# Editing a minibinder against a phage tail assembly chaperone

The surface covered by the binder was a largely helical face of the phage tail assembly chaperone protein (TAC) from Eubacteriales. It comprised a hydrophobic patch formed by several helices, a neighbouring cluster of glutamates and a loop bearing two leucines.

Target sequence: MNKTFQWNGEKFYFSALEAETTRKFIPEATKTAKALEDYEKDVVGVGNLLSADDIIAECKIIDAFLDTILGEGAVEKMFKGYDLGERVAATQKLTHLNNAQVKEYGETASKGLFA

The starting design was a 94-residue minibinder that laid its first helix across this face.

Starting binder sequence: MKFEDLSEEEQEEAEREREEHRLLVYQARFALKQIALGPAFAFKAGDPADRIEEINDAEMYERVEEAIDKYGKPSAIDELLDELRAIAEEYENR

This is the structural model for those sequences.
Amino acid sequence: MNKTFQWNGEKFYFSALEAETTRKFIPEATKTAKALEDYEKDVVGVGNLLSADDIIAECKIIDAFLDTILGEGAVEKMFKGYDLGERVAATQKLTHLNNAQVKEYGETASKGLFA
Amino acid sequence: MKFEDLSEEEQEEAEREREEHRLLVYQARFALKQIALGPAFAFKAGDPADRIEEINDAEMYERVEEAIDKYGKPSAIDELLDELRAIAEEYENR
């Protein structure tokens, strides 16, 4: 099972199925998704122009998630500015790693428990 | 400068940029929800990632959001996992 998340040559430990990770990961992912939704609904709303401050704010929402999951200071190593597209791509890559780990666990559980 | 002060061509470009941004934010939110759902589907037969990607059912996503709203805090993590498993089981049996 691959437990290394990589971004721009930086490496971070990540295991979706460890209890300590699971206890942080689900609540923090949930909180982050809701914060992005709330920002889009309440601040960027109909009639407003998209601004650099909006982009920075949404980057910071994702950054808080990544630092919590990958370790304080991870964002500083991964990114050199406020590029939201880069943060989304990194989050999608982390999702792919999570899904790969869950798939490997599910295959093991199916063979051992429910044959 | 306000949106209303832009020319028609400038308004069309601003709307296109805003829509591209909305899609980008949606992709982030979707990726985060897939992260949250992964453990819930760990016990289902087949590829959990494919099941998560095939689920575009608005009703199921609303129920996941309601569960997250109700149990999406550190002190309720076990309850959240139980509720997500129950939703996944119901969806499988539809």

All structures and binding effects described here were predicted by computation, and none was measured in a laboratory. A script chose the edits, and each variant was made from the running best and compared with it.

## 1. A76Q

Binder Ala76 lay in a loop with no lasting contact with the target. Replacing it with glutamine left predicted binding essentially unchanged. The longer, polar side chain found no partner either, and the starting design remained the running best.

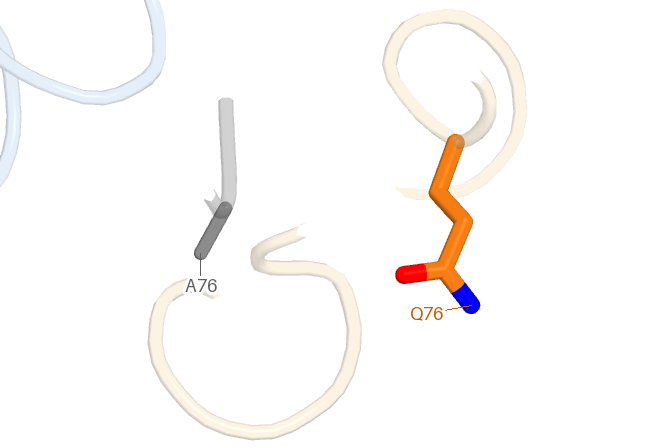
A76Q, with the old binder superimposed on the new pose, the old side chain gray and the new one orange; target residues, blue in other close-ups, are too distant to appear. In every panel, a dashed line is a polar contact in that particular model; the text goes by what most predictions agree on, which may be fewer bonds.

## 2. A42L

Ala42, in the binder's second helix, rested against target Val102. With leucine here, the modelled interface neither improved nor deteriorated. Leu42 reached target Tyr105 as well as Val102, so there was apparently room for a larger side chain but little benefit in filling it.

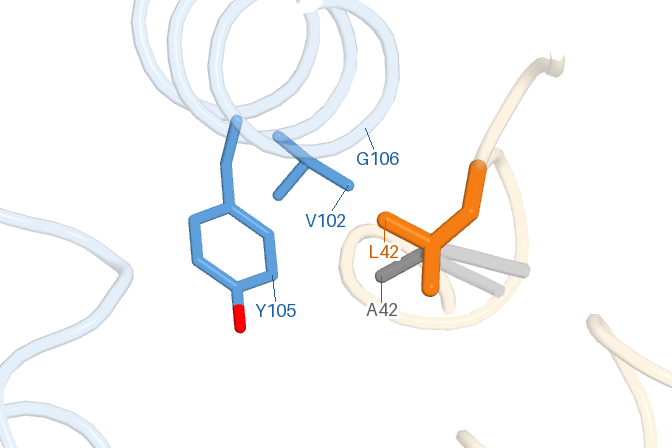
A42L beside target Val102, Tyr105 and Gly106.

## 3. R29H

Arg29, on the binder's first helix, lay against target Leu36 and formed a salt bridge with Glu37. The histidine variant was a poorer predicted binder and could not be placed reliably on the target. A short, rigid ring may fit this site less well than a flexible side chain.

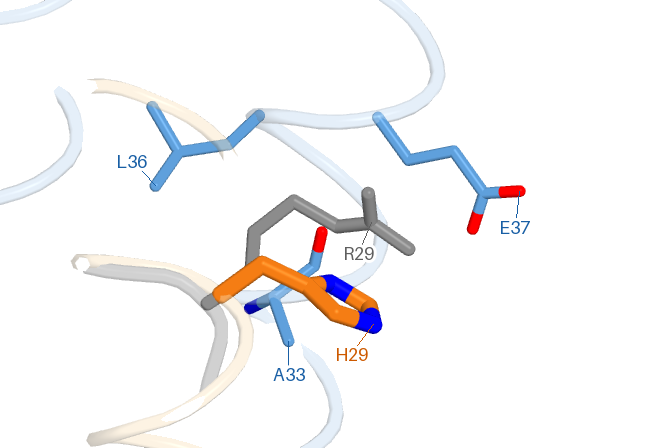
R29H with target Ala33, Leu36 and Glu37.

## 4. H21W/A31S/Q34Y

All three edits fell in the first helix. Binder His21 hydrogen-bonded to target Glu40 and Glu58 and touched Leu50. Binder Ala31 sat against target Thr91 and Gln92 and made a backbone hydrogen bond to Thr95, which binder Gln34 also touched.

The modelled interface deteriorated sharply, leaving no dependable binding position. Tryptophan may have been too bulky to preserve the histidine's hydrogen bonds, although its effect could not be separated from the other two.

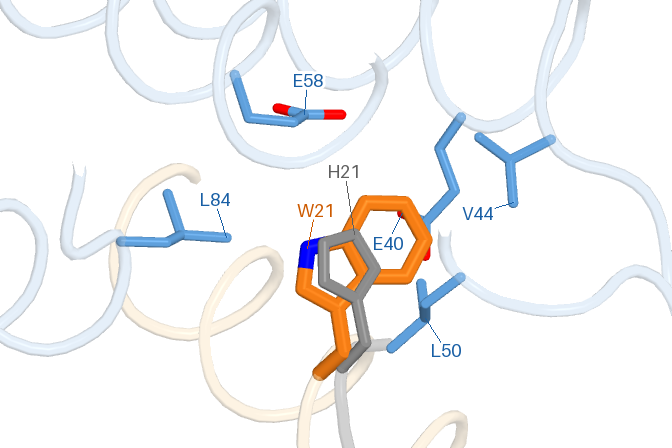
H21W among target Glu40, Val44, Leu50, Glu58 and Leu84.

## 5. Q27L

Gln27, in the binder's first helix, only grazed target Val88 and Gln92. The change to leucine was expected to hurt binding, and the variant's placement became uncertain. The glutamine's marginal contacts did not explain this loss.

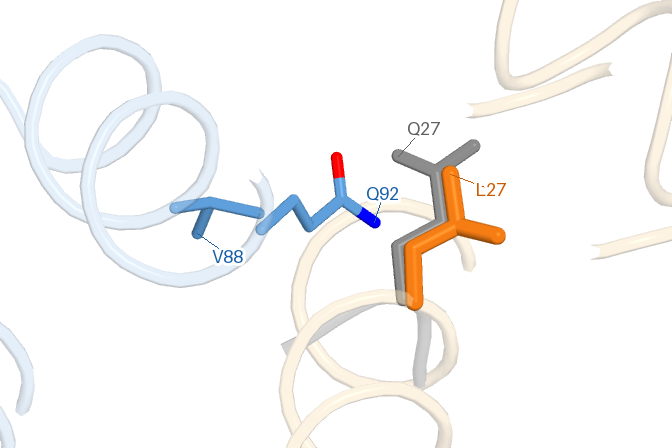
Q27L near target Val88 and Gln92.

## 6. L6F/L24I/I35K

Binder Leu6, in a loop, brushed target Leu49. On the first helix, binder Leu24 covered target Leu84, Gly85 and Val88, while binder Ile35 nestled among target Phe25, Ala29, Phe65 and Thr95.

This variant was a far poorer predicted binder, with no well-defined bound arrangement. Putting a charged lysine into a mostly hydrophobic pocket was a plausible cause, though either leucine replacement could have contributed.

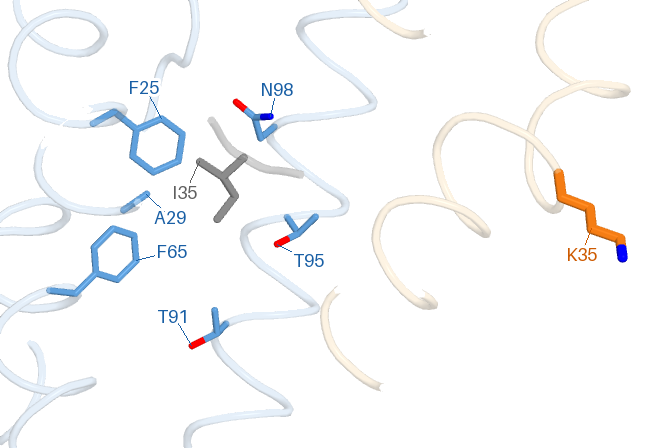
I35K, with the variant superimposed on the earlier pose, among target Phe25, Ala29, Phe65 and Thr95.

## 7. F3L/A31E/P74D

Of the two binder loop residues, Phe3 leaned on target Leu49 and Pro74 had no persistent partner. Binder Ala31 lay close against target Thr91, Gln92 and Thr95. Together the edits worsened predicted binding, and no trustworthy pose emerged. Glutamate may have been hard to accommodate in the alanine's snug site, but it was not tested alone.

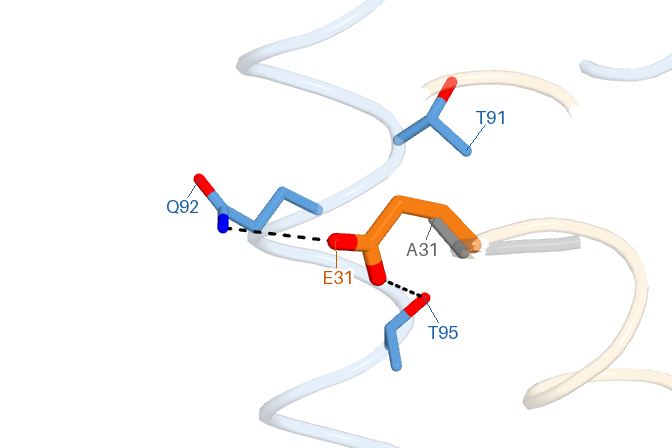
A31E facing target Thr91, Gln92 and Thr95.

## 8. K73M

Lys73 occupied a binder loop and did not consistently meet the target. Methionine was expected neither to help nor to hurt. It reached target Thr22, and binder Leu6 settled against target Leu49, but these peripheral contacts seemed to add little.

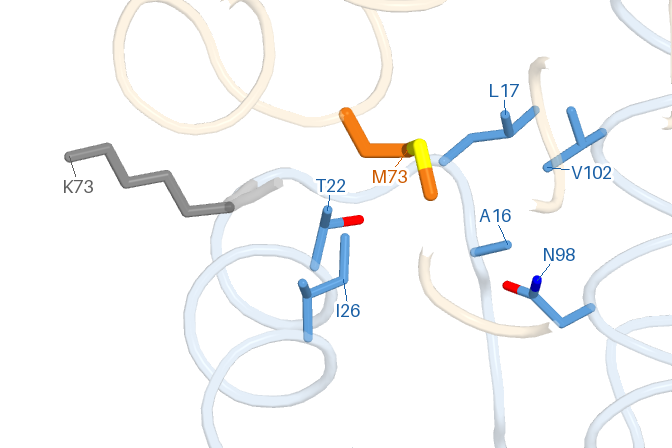
K73M, with the old binder superimposed on the new pose, near target Leu17, Thr22 and Ile26.

## 9. R18M/R29E/L80K

On the first helix, binder Arg18 paired with target Glu40 and touched Val44, while binder Arg29 paired with target Glu37. Leu80, in the binder's fifth helix, lay outside the interface.

The variant was about as good a predicted binder as the running best. In a shifted pose, binder Met18 met target Val44, Leu49 and Leu50, and binder Glu29 stayed against target Leu36 and the like-charged Glu37. The new hydrophobic packing may have offset the lost salt bridges, or those bridges may have been worth little.

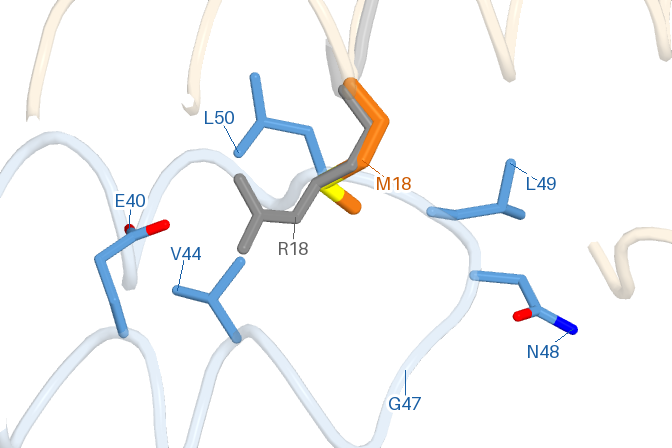
R18M with target Glu40, Val44, Leu49 and Leu50.

## 10. A28W/L32G/I52T

In the first helix, binder Ala28 touched target Val88, and binder Leu32 filled the space among target Ala29, Thr32, Ala33, Phe65 and Thr91. Ile52, in the binder's third helix, made no regular contact.

A large deterioration of the modelled interface followed, and the binder's position was unresolved. Glycine probably emptied the pocket and weakened the helix, while tryptophan may have crowded a site suited to alanine.

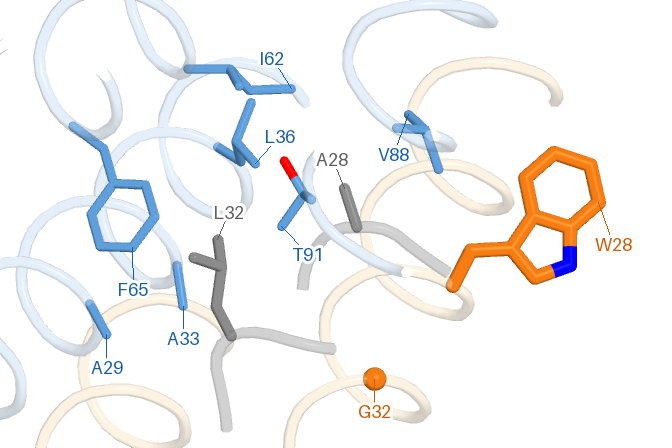
L32G and A28W, with the variant superimposed on the earlier pose, near target Ala29, Phe65, Val88 and Thr91.

## 11. E65D

Glu65, in the binder's fourth helix, had no sustained contact with the target. Shortening it to aspartate improved the modelled interface greatly, and this variant became the running best.

Binder Asp65 also stayed clear of the target. Elsewhere, binder Gln34 gained a hydrogen bond to target Asn99, binder Ala36 and Ala42 met target Thr30 and Asn99 respectively, and binder Leu24 lost target Val88. The binder may have settled slightly differently, but no direct contact of the aspartate explained the gain.

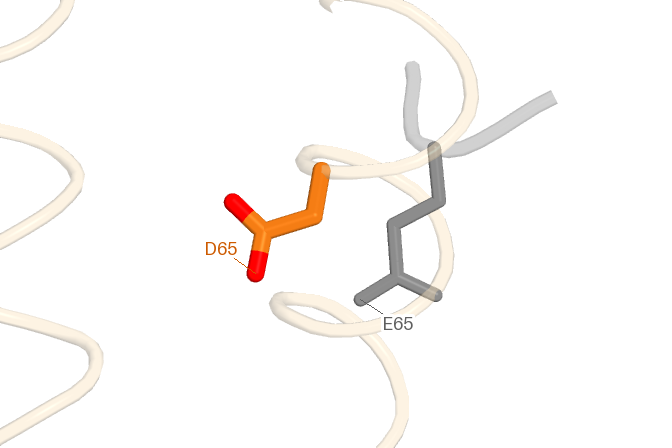
E65D, with the old binder superimposed on the new pose and no target residue near enough to draw.

## 12. F43L/P48V/L81I

Phe43, in the binder's second helix, lay against target Lys103 and Gly106. Binder Pro48 and Leu81, in the third and fifth helices, had no stable target contacts.

The result was a better predicted binder, and all three edits were carried forward with E65D. Binder Leu43 now rested on target Val102, while the other two positions remained unengaged. Either this aliphatic pairing or changes within the binder's own fold could have been responsible.

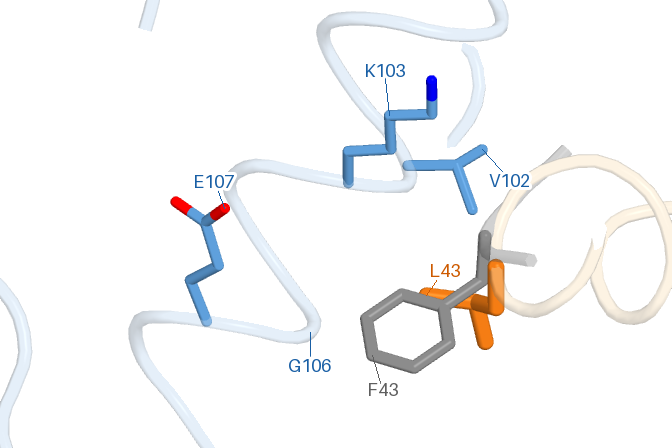
F43L beside target Val102, Lys103, Gly106 and Glu107.

## 13. R29L

Binder Arg29 still touched target Leu36 and formed its salt bridge with Glu37. Leucine made no appreciable difference to predicted binding and was not retained. It lay against target Ala33, Leu36 and Glu37, while binder Lys33 took up a salt bridge with that glutamate. Binder Asp65 also approached the same negative charge, and binder Glu53 met target His96. Packing at position 29 appeared to matter more than charge.

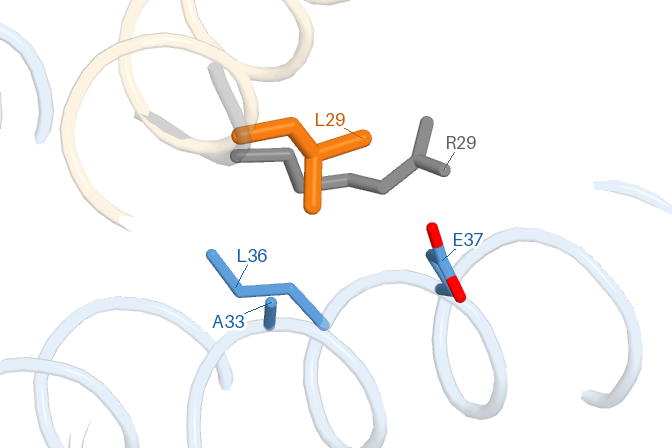
R29L against target Ala33, Leu36 and Glu37.

## 14. F3Y/R29K/L43F

Binder Phe3 contacted target Leu49, binder Arg29 target Leu36 and Glu37, and binder Leu43 target Val102. With all three replaced, the modelled interface held level.

Binder Tyr3 added target Asn48, binder Lys29 kept the packing without the salt bridge, and binder Phe43 returned to target Gly106. A backbone hydrogen bond also joined binder Gly46 to target Lys103. Tolerance of the restored phenylalanine suggested that Leu43 was not essential, although the accompanying edits might have compensated.

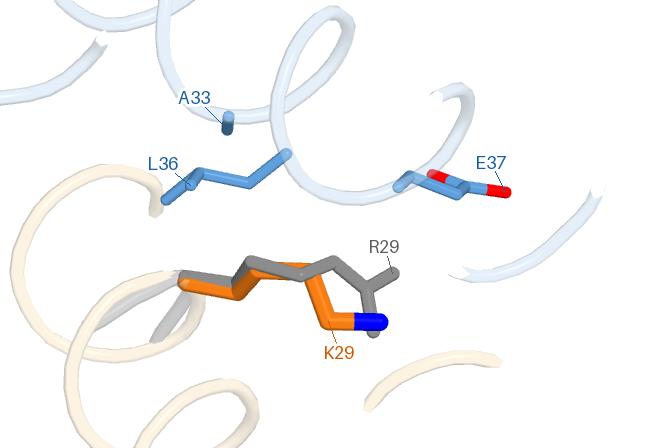
R29K alongside target Ala33, Leu36 and Glu37.

## 15. L32G/Q34L/A42E

Binder Leu32 occupied the pocket around target Phe65, binder Gln34 touched target Thr95 and hydrogen-bonded to Asn99, and binder Ala42 met target Asn99 and Val102. The combination was expected to hurt binding severely.

Binder Gly32 scarcely reached target Ala29, binder Leu34 disengaged, and binder Glu42 kept only target Asn99. Binder Phe3 and Ala28 lost their packing, and Ala31 its backbone hydrogen bond. Both variants containing L32G had fared very poorly, which implicated the emptied pocket without isolating it.

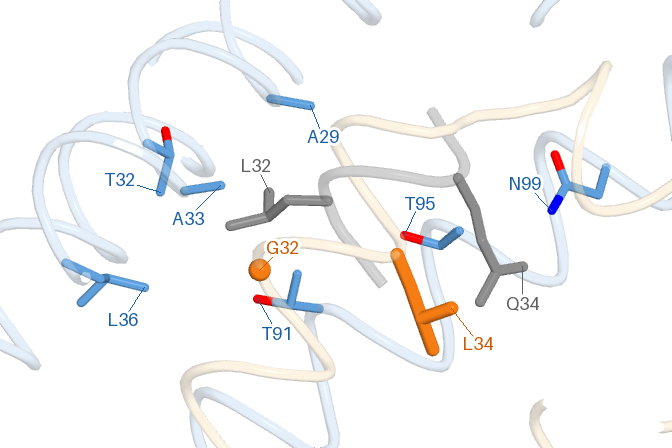
L32G and Q34L with target Ala29, Thr32, Thr91, Thr95 and Asn99.

## 16. K33R/A40E/D50E

Lys33, in the binder's first helix, touched target Ala33, whereas binder Ala40 and Asp50, in the next two helices, had no regular partners. Predicted binding stayed much the same. Binder Arg33 only skimmed the target alanine, and neither new glutamate engaged. Binder Arg29, Gly46 and Glu53 gained contacts with target Ala33, Lys103 and His96 respectively, apparently to little effect.

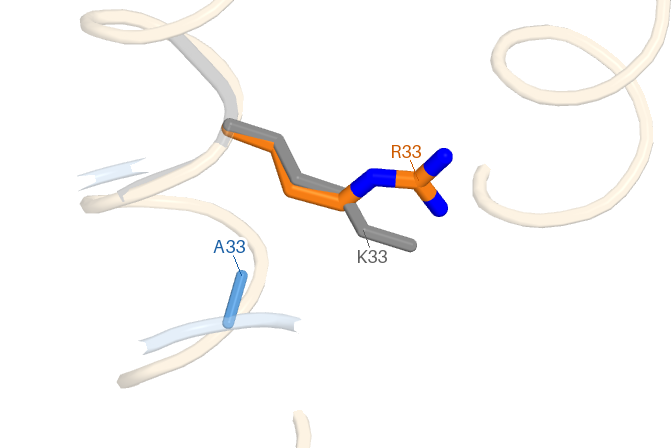
Binder K33R next to target Ala33.

## 17. K2S

Lys2, in the binder's N-terminal loop, made only glancing contact with target Leu49. The serine variant was a comparable predicted binder. Its contact was equally faint, and although binder Phe3 picked up target Asn48, position 2 seemed to contribute little.

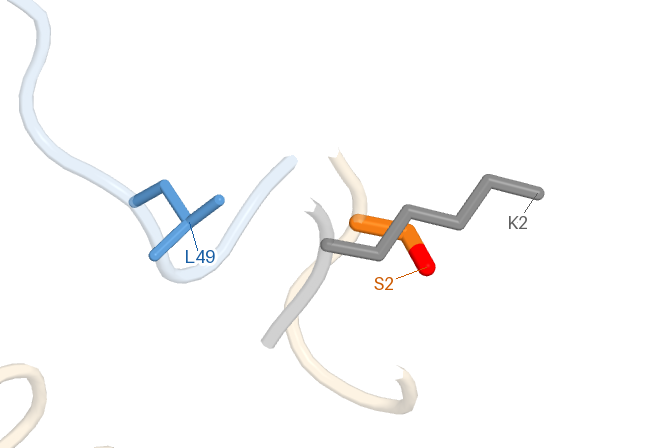
K2S near target Leu49.

## 18. H21Y/R29M/A31K

Binder His21 hydrogen-bonded to target Glu40 and Glu58, binder Arg29 paired with target Glu37, and binder Ala31 fitted against target Thr91, Gln92 and Thr95. With these edits, the modelled interface deteriorated.

Binder Tyr21 touched target Leu50, Ile55 and Leu84 but hydrogen-bonded only to Glu58. Binder Met29 preserved the packing without the salt bridge. Binder Lys31 reached target Val88 but lost the backbone bond to Thr95, and binder Gln34 parted from target Thr95 and Asn99. The long lysine may have pushed this stretch of helix away, though the other edits could share responsibility.

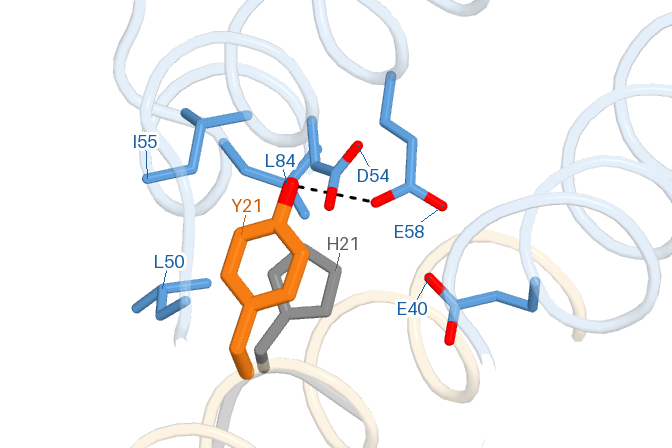
H21Y among target Glu40, Leu50, Ile55, Glu58 and Leu84.

## 19. F3L

Binder Phe3 rested on Leu49 in the target's loop. Leucine was expected to have little effect on binding and was not adopted. It kept the same contact, suggesting that an aromatic ring was unnecessary. Elsewhere, binder Gly46 gained a backbone hydrogen bond to target Lys103, and binder Arg18 lost its salt bridge with target Glu40.

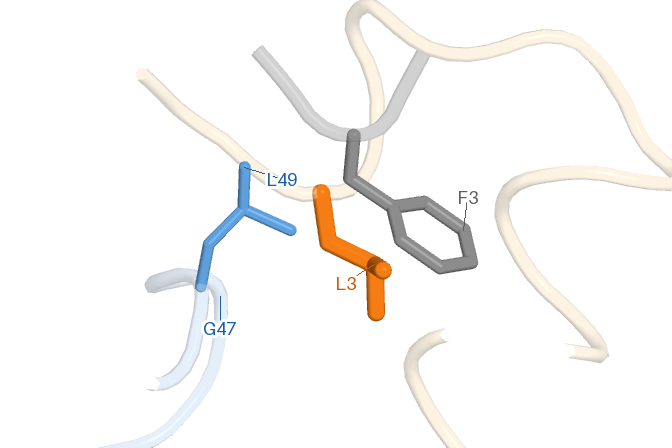
F3L beside target Gly47 and Leu49.

## The final design and the target's preferences

The best design overall was variant 12, carrying E65D/F43L/P48V/L81I. It was a far better predicted binder than the starting design, and its interface was modelled with confidence.

Final binder sequence: MKFEDLSEEEQEEAEREREEHRLLVYQARFALKQIALGPAFALKAGDVADRIEEINDAEMYERVDEAIDKYGKPSAIDELIDELRAIAEEYENR

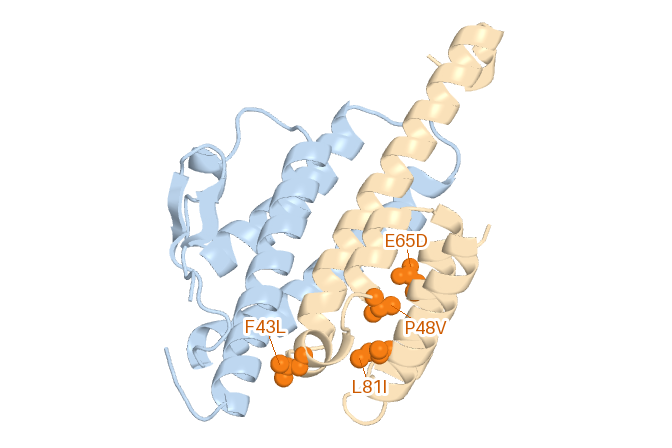
The final complex, with the target pale blue, the binder pale orange and the side chains that differ from the start shown as orange spheres.

The predictions favored an interface carried by the binder's first helix. Its hydrophobic Leu32 and Ile35 filled the patch around target Phe25, Ala29 and Phe65, while its small Ala28 and Ala31 allowed close approach to target Val88, Thr91 and Thr95. Hydrogen-bonding side chains flanked this core, with binder His21 facing target Glu40 and Glu58, and binder Gln34 facing target Asn99. These preferences were inferred from contacts and combined edits, whereas single edits supported glutamine over leucine at binder position 27 and, away from the interface, aspartate over glutamate at 65.

Binder position 29 accepted several non-aromatic side chains, and positions 3 and 43 accepted leucine or an aromatic residue. Extra peripheral contacts alone brought little predicted benefit. The changes to avoid in the binder were histidine at 29 and leucine at 27 and, less certainly, glycine at 32, lysine at 35, large or charged residues at 28 and 31, and bulkier aromatics at 21.